The starting design was a 116-residue nanobody set against a DUF1905 domain-containing protein from Actinomycetes. All structures and outcomes described here came from model predictions, and none from experiment.

Target sequence: MAEKSALQFDARLRVAPEAASWTVFDVPGSRAFFGTGRPVRVTGTIDDQPVAITLMPIGNGAHVGPVKAATRAALGKAAGDLVRVRLNGPVA

Starting nanobody: QLQLVESGGGLVQAGGSMRLSCAASGTITDYIMGWHRQAPGKQRELVAKIFDEYIEYDDSVKGRFTISRDNTKNTVYLQMNSLKVEDTAVYYCAAFDSSRGRKIYWGQGTQVTVSS

Predicted starting complex, target first:
């Protein structure tokens, strides 16, 4: 049983005023999945590109994942674009 | 409330270096920390920000300034090298709490003056 081993979803990148205007993707329900409302370090992929991301809490049980400029350039993506996100769970 | 106190400002010759420190009254691990500056007659502008391994600089300071943090000392630093007269400003430390609707805690500021 590995139901909490990964989250997978589509997200639209956005500039997040609540995260100091970094470009992010939303991770709804993340507090329940990761078990915390604090920042969470995760590994995963964005459009099949491996990433390691520290999720930033935005309140109400949700986090955002900031996407570095170098990663966005490698993907050819910007705010407004869709990405496929896979985040590995905390169970190792 | 989180309080921030900057130190290390002063007068420096163009081409010189200076290190600013920002001591926080509490744990800074979960905040996006940053340095801003305001020159006379200008709006306050972002210089650098840091959260975990995420670091961003204003283009005007890239390659010259380095932001860093020491979470065990609740302190943020700005190393400023190759200083220019246009870097003259009051420098402010900031802590951004993403979980509280864009609340920002500001320090009182420290003056940096770069002479030619």
């Amino acid at each position: 049983m590995a139901e909490k081993s990964a989250l997978q979803f589509d997200a639209r990148l956005r500039v997040a005023p609540e995260a100091a205007s970094w470009t992010v993707f939303d991770v709804p329900g993340s507090r329940a999945f990761f078990g915390t409302g604090r920042p969470v370090r995760v590994t995963g992929t964005i459009d099949d590109q491996p990433v390691a991301i520290t999720l930033m809490p935005i309140g109400n049980g949700a986090h955002v994942g900031p996407v570095k400029a170098a990663t966005r350039a490698a993907l050819g993506k910007a705010a407004g674009d869709l990405v496929r996100v896979r985040l590995n769970g905390p169970v190792a | 409330q989180l309080q921030l106190v900057e130190s290390g400002g002063g007068l420096v010759q163009a081409g010189g270096s200076m290190r600013l420190s920002c001591a926080a009254s509490g744990t800074i691990t979960d905040y996006i920390m940053g340095w801003h500056r305001q020159a006379p007659g200008k709006q306050r502008e972002l210089v650098a920000k840091i959260f975990d391994e995420y670091i961003e600089y204003d283009d005007s300071v890239k390659g010259r300034f380095t932001i860093s943090r020491d979470n065990t000392k609740n302190t943020v630093y700005l190393q400023m090298n190759s200083l220019k007269v246009e870097d003259t400003a009051v420098y402010y430390c900031a802590a951004f709490d993403s979980s509280r609707g864009r609340k920002i805690y500001w320090g009182q500021g420290t003056q940096v003056t770069v002479s030619s």

Numbering runs sequentially along each chain, without an antibody scheme, and residues belong to the binder unless marked as the target's.

All three binding loops reached the target. In CDR1, Asp30 formed a salt bridge with target Arg38, and Ile32 rested on target Ala19, Ala20, Trp22 and Met56. In CDR2, Lys49, Phe51, Tyr54 and Glu56 surrounded target Trp22, while Asp52 and Glu53 paired with target Arg41. In CDR3, Phe96 covered target Glu18 through Ala20, and Ser98 and Ser99 hydrogen-bonded to the backbone of target Pro57.

The first mutant, p.Glu53Trp, was expected to enhance affinity and became the best design so far. The glutamate had formed salt bridges with target Arg41 and Lys68. Tryptophan instead lay against target Arg41, Ala52 and Ile53 and hydrogen-bonded to target Thr54, while neighboring Tyr54 gained a bond to the backbone of target Pro66. Covering these strands with a broad ring probably repaid the lost charge, especially as Asp52 still partnered the arginine.

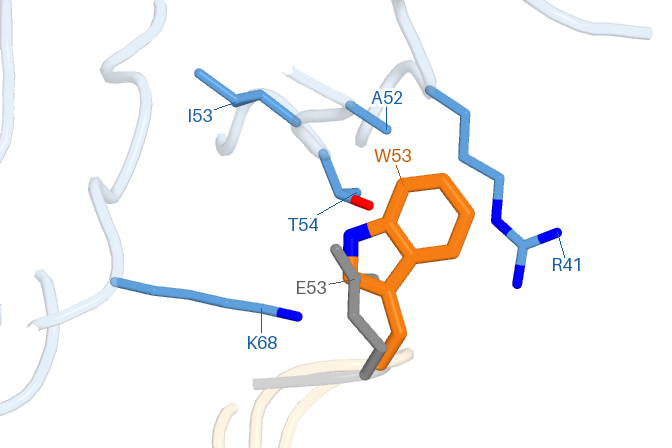
Position 53 in p.Glu53Trp, with the old side chain gray, the new one orange, and target Arg41, Ala52, Ile53, Thr54 and Lys68 blue. The close-ups each come from a single predicted structure, whose polar contacts are dashed; the discussion ignores those that don't recur across predictions.

Built on that design, p.Thr29Val/p.Asp52Thr/p.Ser99Val was strongly disfavored by the calculation. No reliable pose emerged, leaving only the old contacts to interpret. Thr29 had merely grazed target Arg38, and Ser99 had bonded to target Pro57 through its backbone. Losing the salt bridge from Asp52 to target Arg41 was a plausible cause, although the substitutions were not separated.

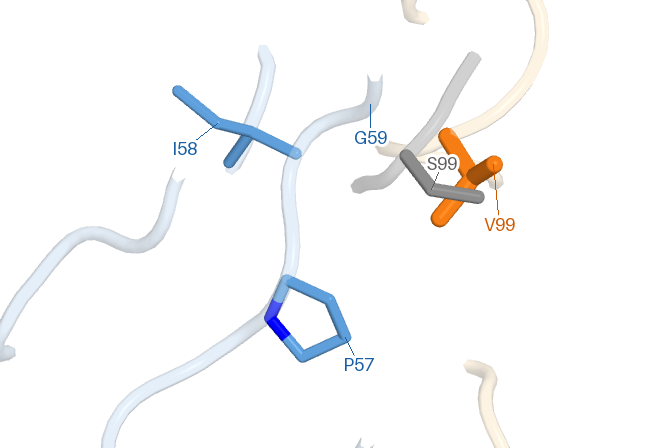
The p.Ser99Val substitution beside target Pro57, Ile58 and Gly59.

The pair p.Asp30Ile/p.Tyr54Ala was predicted to destabilize the complex greatly. Ile30 still touched target Pro39 but could not pair with target Arg38. Ala54 reached only target Trp22, giving up the tyrosine's packing on target Thr54, Pro66 and Lys68 and its hydrogen bonds to the target backbone. Trp53 also lost its bond to target Thr54. Either the missing charge or the missing ring could have been costly.

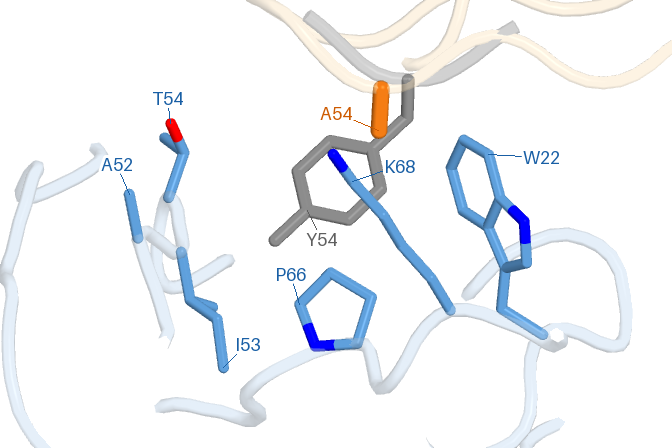
The p.Tyr54Ala substitution among target Trp22, Thr54, Pro66 and Lys68.

With p.Ile32Gln/p.Ser98Arg, a large reduction in affinity was expected, and the nanobody could not be placed with confidence. Ile32 had occupied a nonpolar patch around target Trp22 and Met56, where a glutamine amide might have shed water without finding a partner. Arginine may also have been too long for the place where Ser98 had met target Pro57.

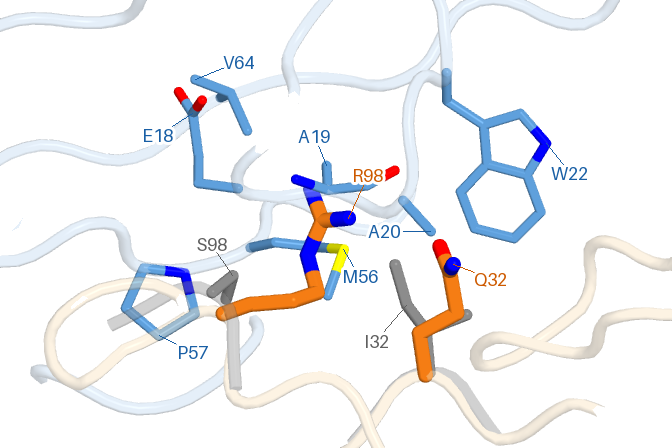
The p.Ile32Gln/p.Ser98Arg substitutions, overlaid on the earlier pose, near target Ala19, Trp22, Met56 and Pro57.

The single substitution p.Asp52Tyr was heavily disfavored by the calculation and gave no dependable pose. Aspartate had supplied a salt bridge to target Arg41 and a hydrogen bond to target Thr54. With tryptophan at position 53, this change removed the remaining acid beside that arginine and put bulky rings side by side, either of which might explain the result.

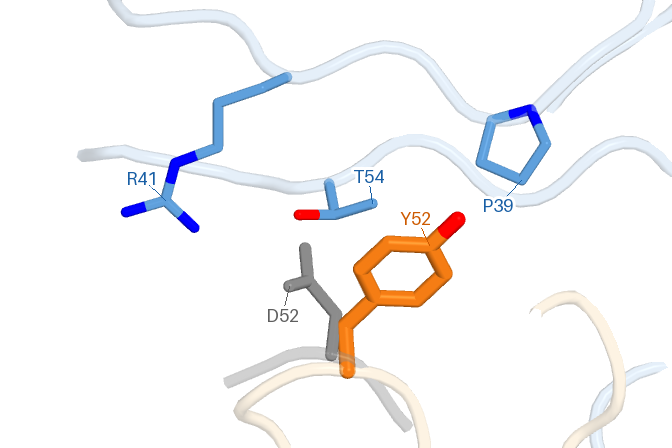
The p.Asp52Tyr substitution with target Pro39, Arg41 and Thr54.

Next, p.Lys49His/p.Phe51Asp/p.Tyr54Phe was predicted to destabilize the complex severely, and its binding geometry remained uncertain. All the replaced residues had bordered target Trp22. Putting a carboxylate where Phe51 had met that ring and target Met56 looked especially unsuitable, since burying an unpaired charge is expensive, but the other substitutions could have contributed.

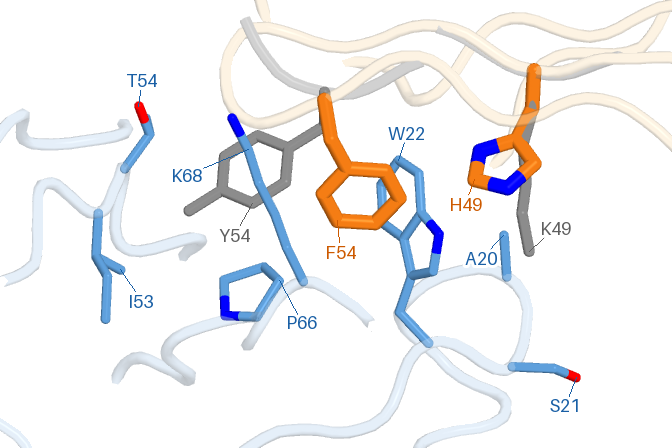
The p.Lys49His/p.Tyr54Phe substitutions, overlaid on the earlier pose, near target Ala20, Trp22, Thr54 and Pro66.

The mutant p.Lys49Glu/p.Phe51Ile was expected to reduce affinity sharply. It yielded no trustworthy pose. Glutamate could not donate the hydrogen bond that Lys49 had given to the backbone of target Ala20, and branched isoleucine lacked the flat face of Phe51. Both changes may have spoiled the fit around target Trp22.

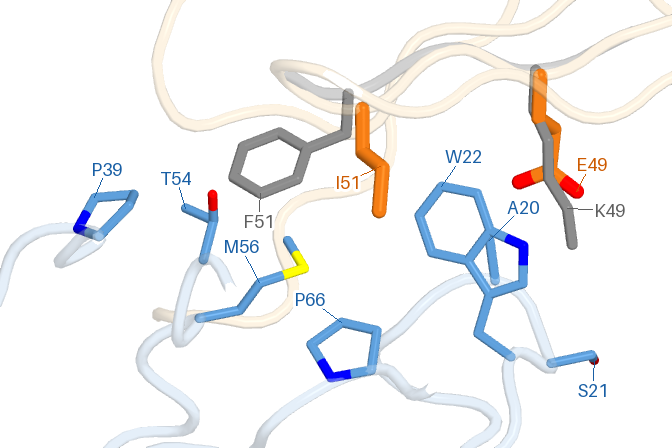
The p.Lys49Glu/p.Phe51Ile substitutions, overlaid on the earlier pose, near target Ala20, Trp22, Pro39 and Met56.

On its own, p.Phe51Met was strongly disfavored by the calculation. Methionine kept contact with target Trp22, Pro39 and Met56 but no longer reached target Thr54, to which Trp53 also lost its hydrogen bond. Those modest changes did not fully explain so large a penalty. The result suggested that the site needed the rigid shape of a ring as well as a nonpolar surface.

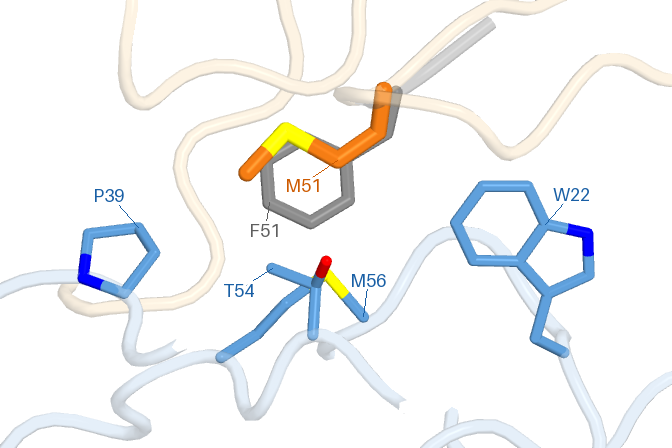
The p.Phe51Met substitution among target Trp22, Pro39, Thr54 and Met56.

In CDR3, p.Phe96Asn/p.Ser98Asp/p.Arg102Gln was predicted to destabilize the complex greatly, with no clear placement of the binder. Phe96 had leaned on target Ala20, and Arg102 on target Pro17. The mutant removed an aromatic surface and made the loop more negative near target Glu18, and either effect could have mattered.

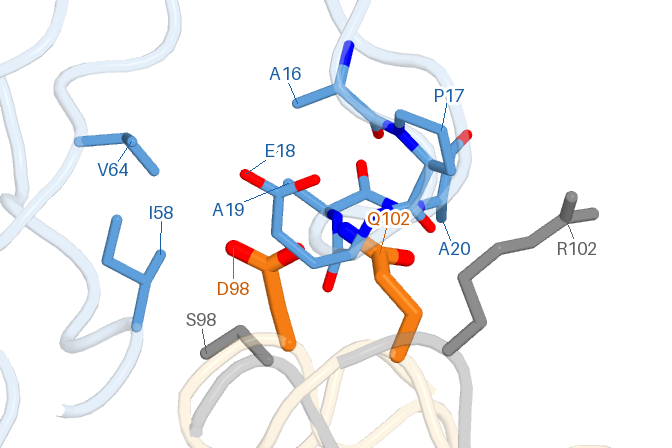
The p.Ser98Asp/p.Arg102Gln substitutions, overlaid on the earlier pose, near target Pro17, Glu18 and Ile58.

For p.Asp30Gln/p.Lys49Trp/p.Phe96Met, the expectation was much lower affinity. The pose was unresolved, so the cause stayed uncertain. Glutamine removed the charge facing target Arg38, tryptophan may have crowded target Trp22 where slender Lys49 had fitted, and methionine replaced the ring over target Ala20.

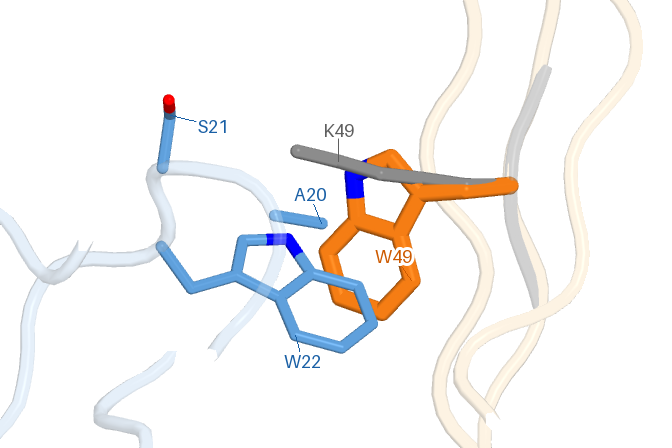
The p.Lys49Trp substitution, overlaid on the earlier pose, near target Ala20, Ser21 and Trp22.

The double mutant p.Ser98Asp/p.Ser99Asp was disfavored by a wide margin in the calculation and could not be positioned reliably. Both serines had bonded to target Pro57, although Ser99 had used its backbone, which aspartate shares. Adjacent negative charges were perhaps hard to bury here, or were repelled by target Glu18.

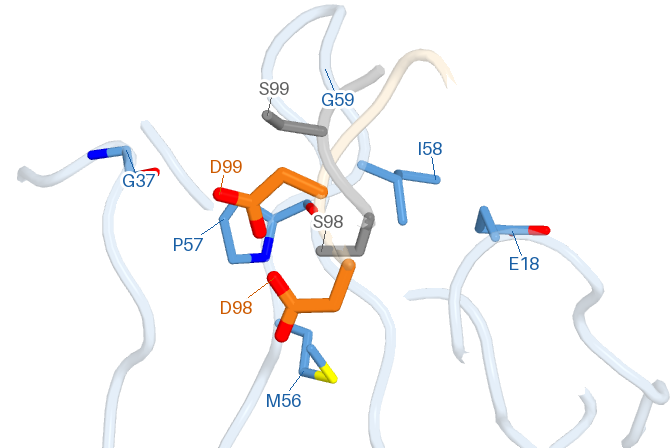
The p.Ser98Asp/p.Ser99Asp substitutions, overlaid on the earlier pose, near target Glu18, Pro57, Ile58 and Gly59.

Farther along CDR3, p.Gly101Ala/p.Lys103Trp was predicted to stabilize the complex, and both substitutions joined Trp53 in the best design so far. Gly101 had only brushed target Glu18, whereas alanine settled against target Pro17. Trp103 just reached target Ala20, where lysine had made no lasting contact.

The rest of the loop shifted its contacts too. Phe96 gained target Glu18 and Ala19, Ser98 moved its hydrogen bond from the backbone of target Pro57 to that of target Glu18, and Ser99 lost its bond to the proline. The bonds to that proline were therefore dispensable. The benefit may have come from seating CDR3 more closely on target Pro17 through Ala20, though neither substitution was tested alone.

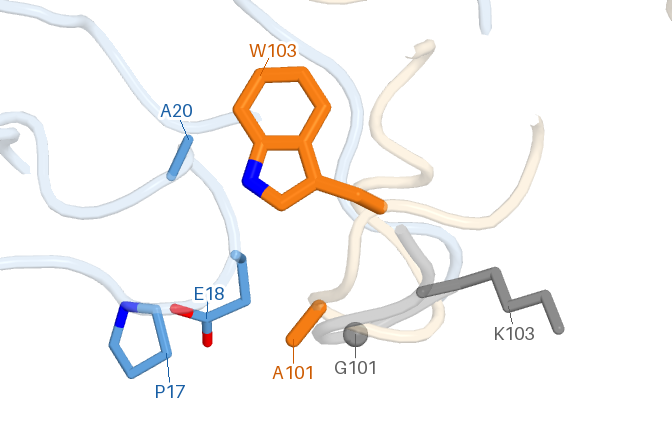
The p.Gly101Ala/p.Lys103Trp substitutions beside target Pro17, Glu18 and Ala20.

Tried in this new background, p.Asp52Tyr was expected to reduce affinity. Tyrosine still lay on target Thr54, but the hydrogen bond to it and the salt bridge to target Arg41 were gone. Trp53 lost contact with target Ala52 and Ile53, and Ala101 slid from target Pro17 to Glu18. This again fitted either an arginine left without an acid or neighboring rings competing for space.

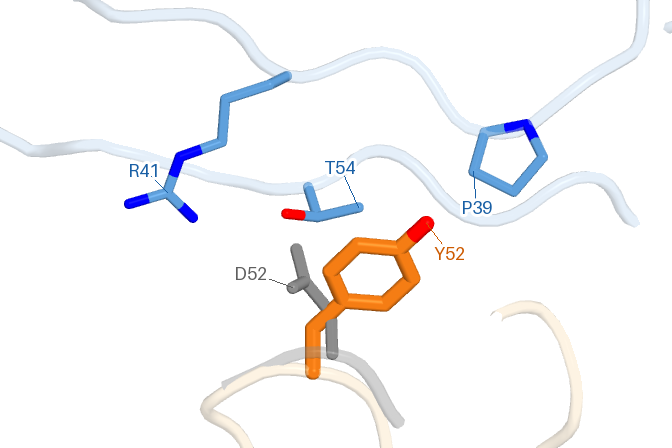
The p.Asp52Tyr substitution facing target Pro39, Arg41 and Thr54.

With p.Phe96Asn/p.Ser99Leu, the complex was predicted to be far less stable. Asparagine only skimmed target Glu18 and Ala20, a stretch that phenylalanine had covered. Leucine gained packing on target Pro57 and Ile58, Ser98 switched its bond back to target Pro57, and Ala101 left target Pro17 for Glu18. The leucine's new contacts apparently could not offset the missing ring, or themselves drew the loop out of place.

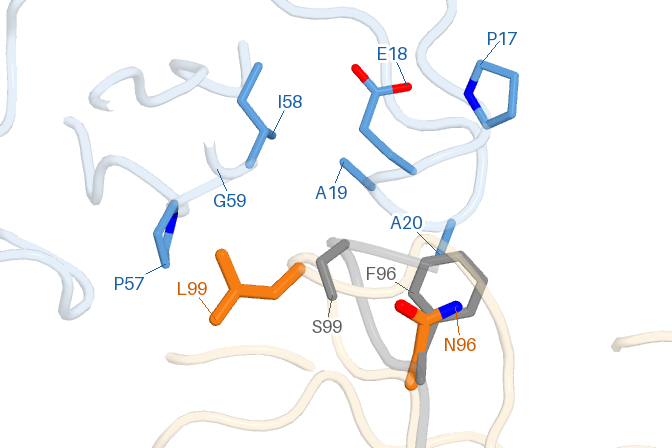
The p.Phe96Asn/p.Ser99Leu substitutions with target Glu18, Ala19, Ala20, Pro57 and Ile58.

The combination p.Phe51Ser/p.Asp52Trp/p.Phe96Tyr was heavily disfavored by the calculation, which settled on no convincing pose. It removed both the ring against target Trp22 and the acid beside target Arg41, echoing earlier costly changes. Little could therefore be learned about the added hydroxyl at position 96.

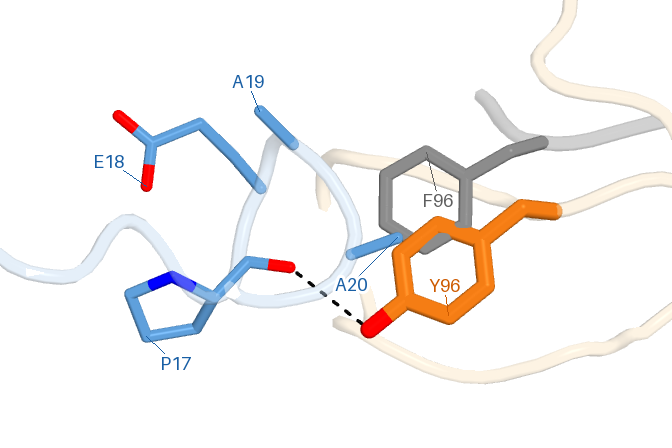
The p.Phe96Tyr substitution beside target Pro17, Glu18, Ala19 and Ala20.

The mutant p.Asp52Tyr/p.Trp53Glu/p.Ser99Lys was expected to enhance affinity and was carried forward as the best design so far. Tyr52 gave up the salt bridge to target Arg41 and rested on target Pro39 and Thr54, while Phe51 lost contact with the latter. The restored Glu53 took over that bridge, hydrogen-bonded to target Thr54 and lay against target Ile53 and Lys68. Lys99 met target Gly59, which serine had scarcely reached.

Tyrosine at position 52 had twice been disfavored beside Trp53. It probably became acceptable here because its neighbor was now smaller and supplied the acid, although a contribution from Lys99 could not be separated.

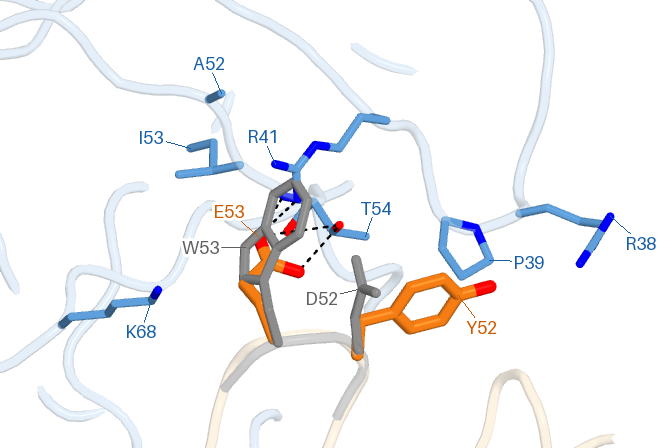
The p.Asp52Tyr/p.Trp53Glu substitutions among target Pro39, Arg41, Ile53, Thr54 and Lys68.

From that design, p.Asp30Ser/p.Lys49Val/p.Phe96Trp was predicted to destabilize the complex severely, leaving its arrangement in doubt. Serine could not keep the salt bridge to target Arg38, nor could a valine side chain bond to the backbone of target Ala20. Tryptophan might also have been too large at position 96, but the individual costs were unknown.

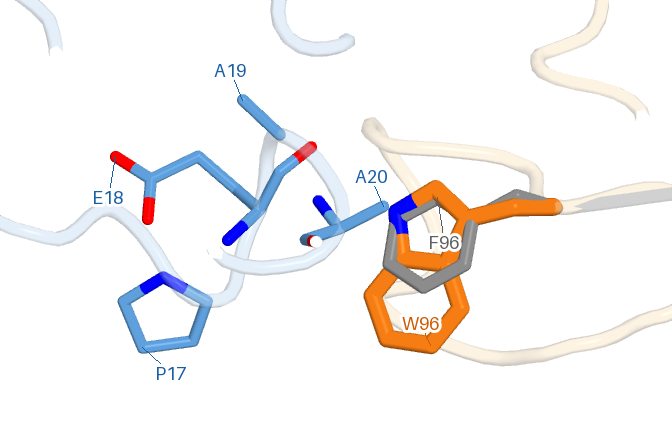
The p.Phe96Trp substitution, overlaid on the earlier pose, near target Pro17, Glu18, Ala19 and Ala20.

With p.Ile32Val/p.Glu53Asp/p.Ser98Leu, predicted affinity was essentially unchanged, and the mutant was not kept. The smaller Val32 held target Ala20 and Trp22 but released target Ala19 and Met56. Leu98 covered those same released residues, along with target Pro57, in place of the serine's bond to target Glu18. Asp53 lost the hydrogen bonding to target Thr54 but formed salt bridges with target Arg41 and Lys68. Gains and losses may have canceled, with one loop filling space vacated by another.

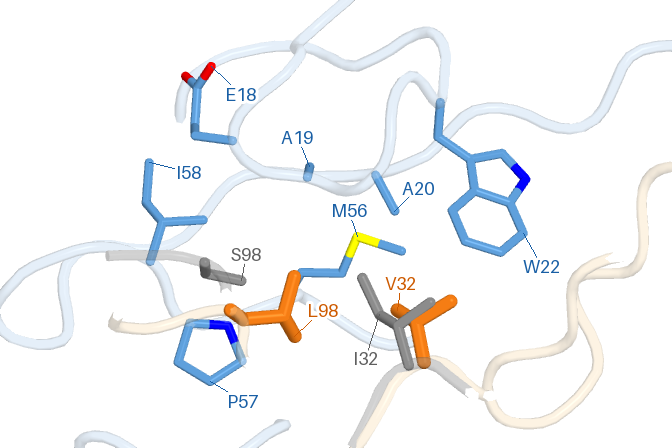
The p.Ile32Val/p.Ser98Leu substitutions with target Ala19, Ala20, Trp22, Met56 and Pro57.

The best design overall thus carried p.Asp52Tyr/p.Ser99Lys/p.Gly101Ala/p.Lys103Trp, with position 53 back at its original glutamate. The calculation favored it greatly over the starting nanobody, and its interface was modeled with confidence.

Final nanobody: QLQLVESGGGLVQAGGSMRLSCAASGTITDYIMGWHRQAPGKQRELVAKIFYEYIEYDDSVKGRFTISRDNTKNTVYLQMNSLKVEDTAVYYCAAFDSKRARWIYWGQGTQVTVSS

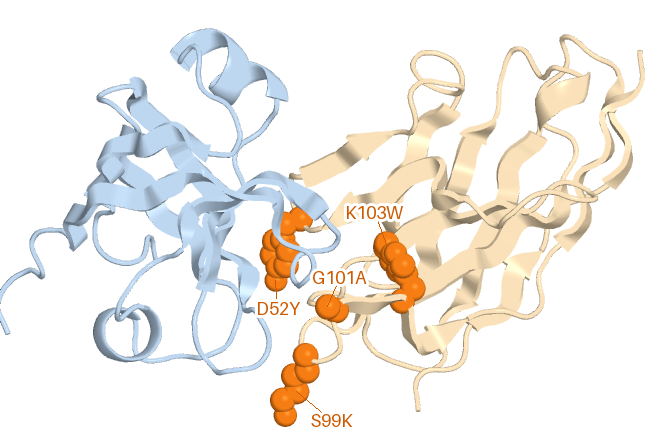
The whole final complex, with the target pale blue, the binder pale orange, and side chains that differ from the start shown as orange spheres.

Taken together, the predictions favored a binder that enclosed target Trp22 and the nearby nonpolar surface. That meant an aliphatic residue at position 32 and aromatic rings at 51 and 54, with Lys49 and Glu56 adding hydrogen bonds. The evidence was most direct for Phe51, where even methionine was strongly disfavored. Positions 32, 49 and 54 changed only in combinations, and Glu56 was never varied.

The calculation also favored acids facing the target's arginines: Asp30 for target Arg38, and a carboxylate at either 52 or 53 for target Arg41, with room for an aromatic residue at the other position. In CDR3, it preferred Phe96 together with Ala101 and Trp103 along target Pro17 through Ala20, while Leu98 and Lys99 were accommodated in the combinations tried. The changes to avoid, by these predictions, were removing the rings around target Trp22, adding polar groups to the nonpolar patch, leaving target Arg41 without an acidic partner, and making CDR3 more acidic at positions 98 and 99.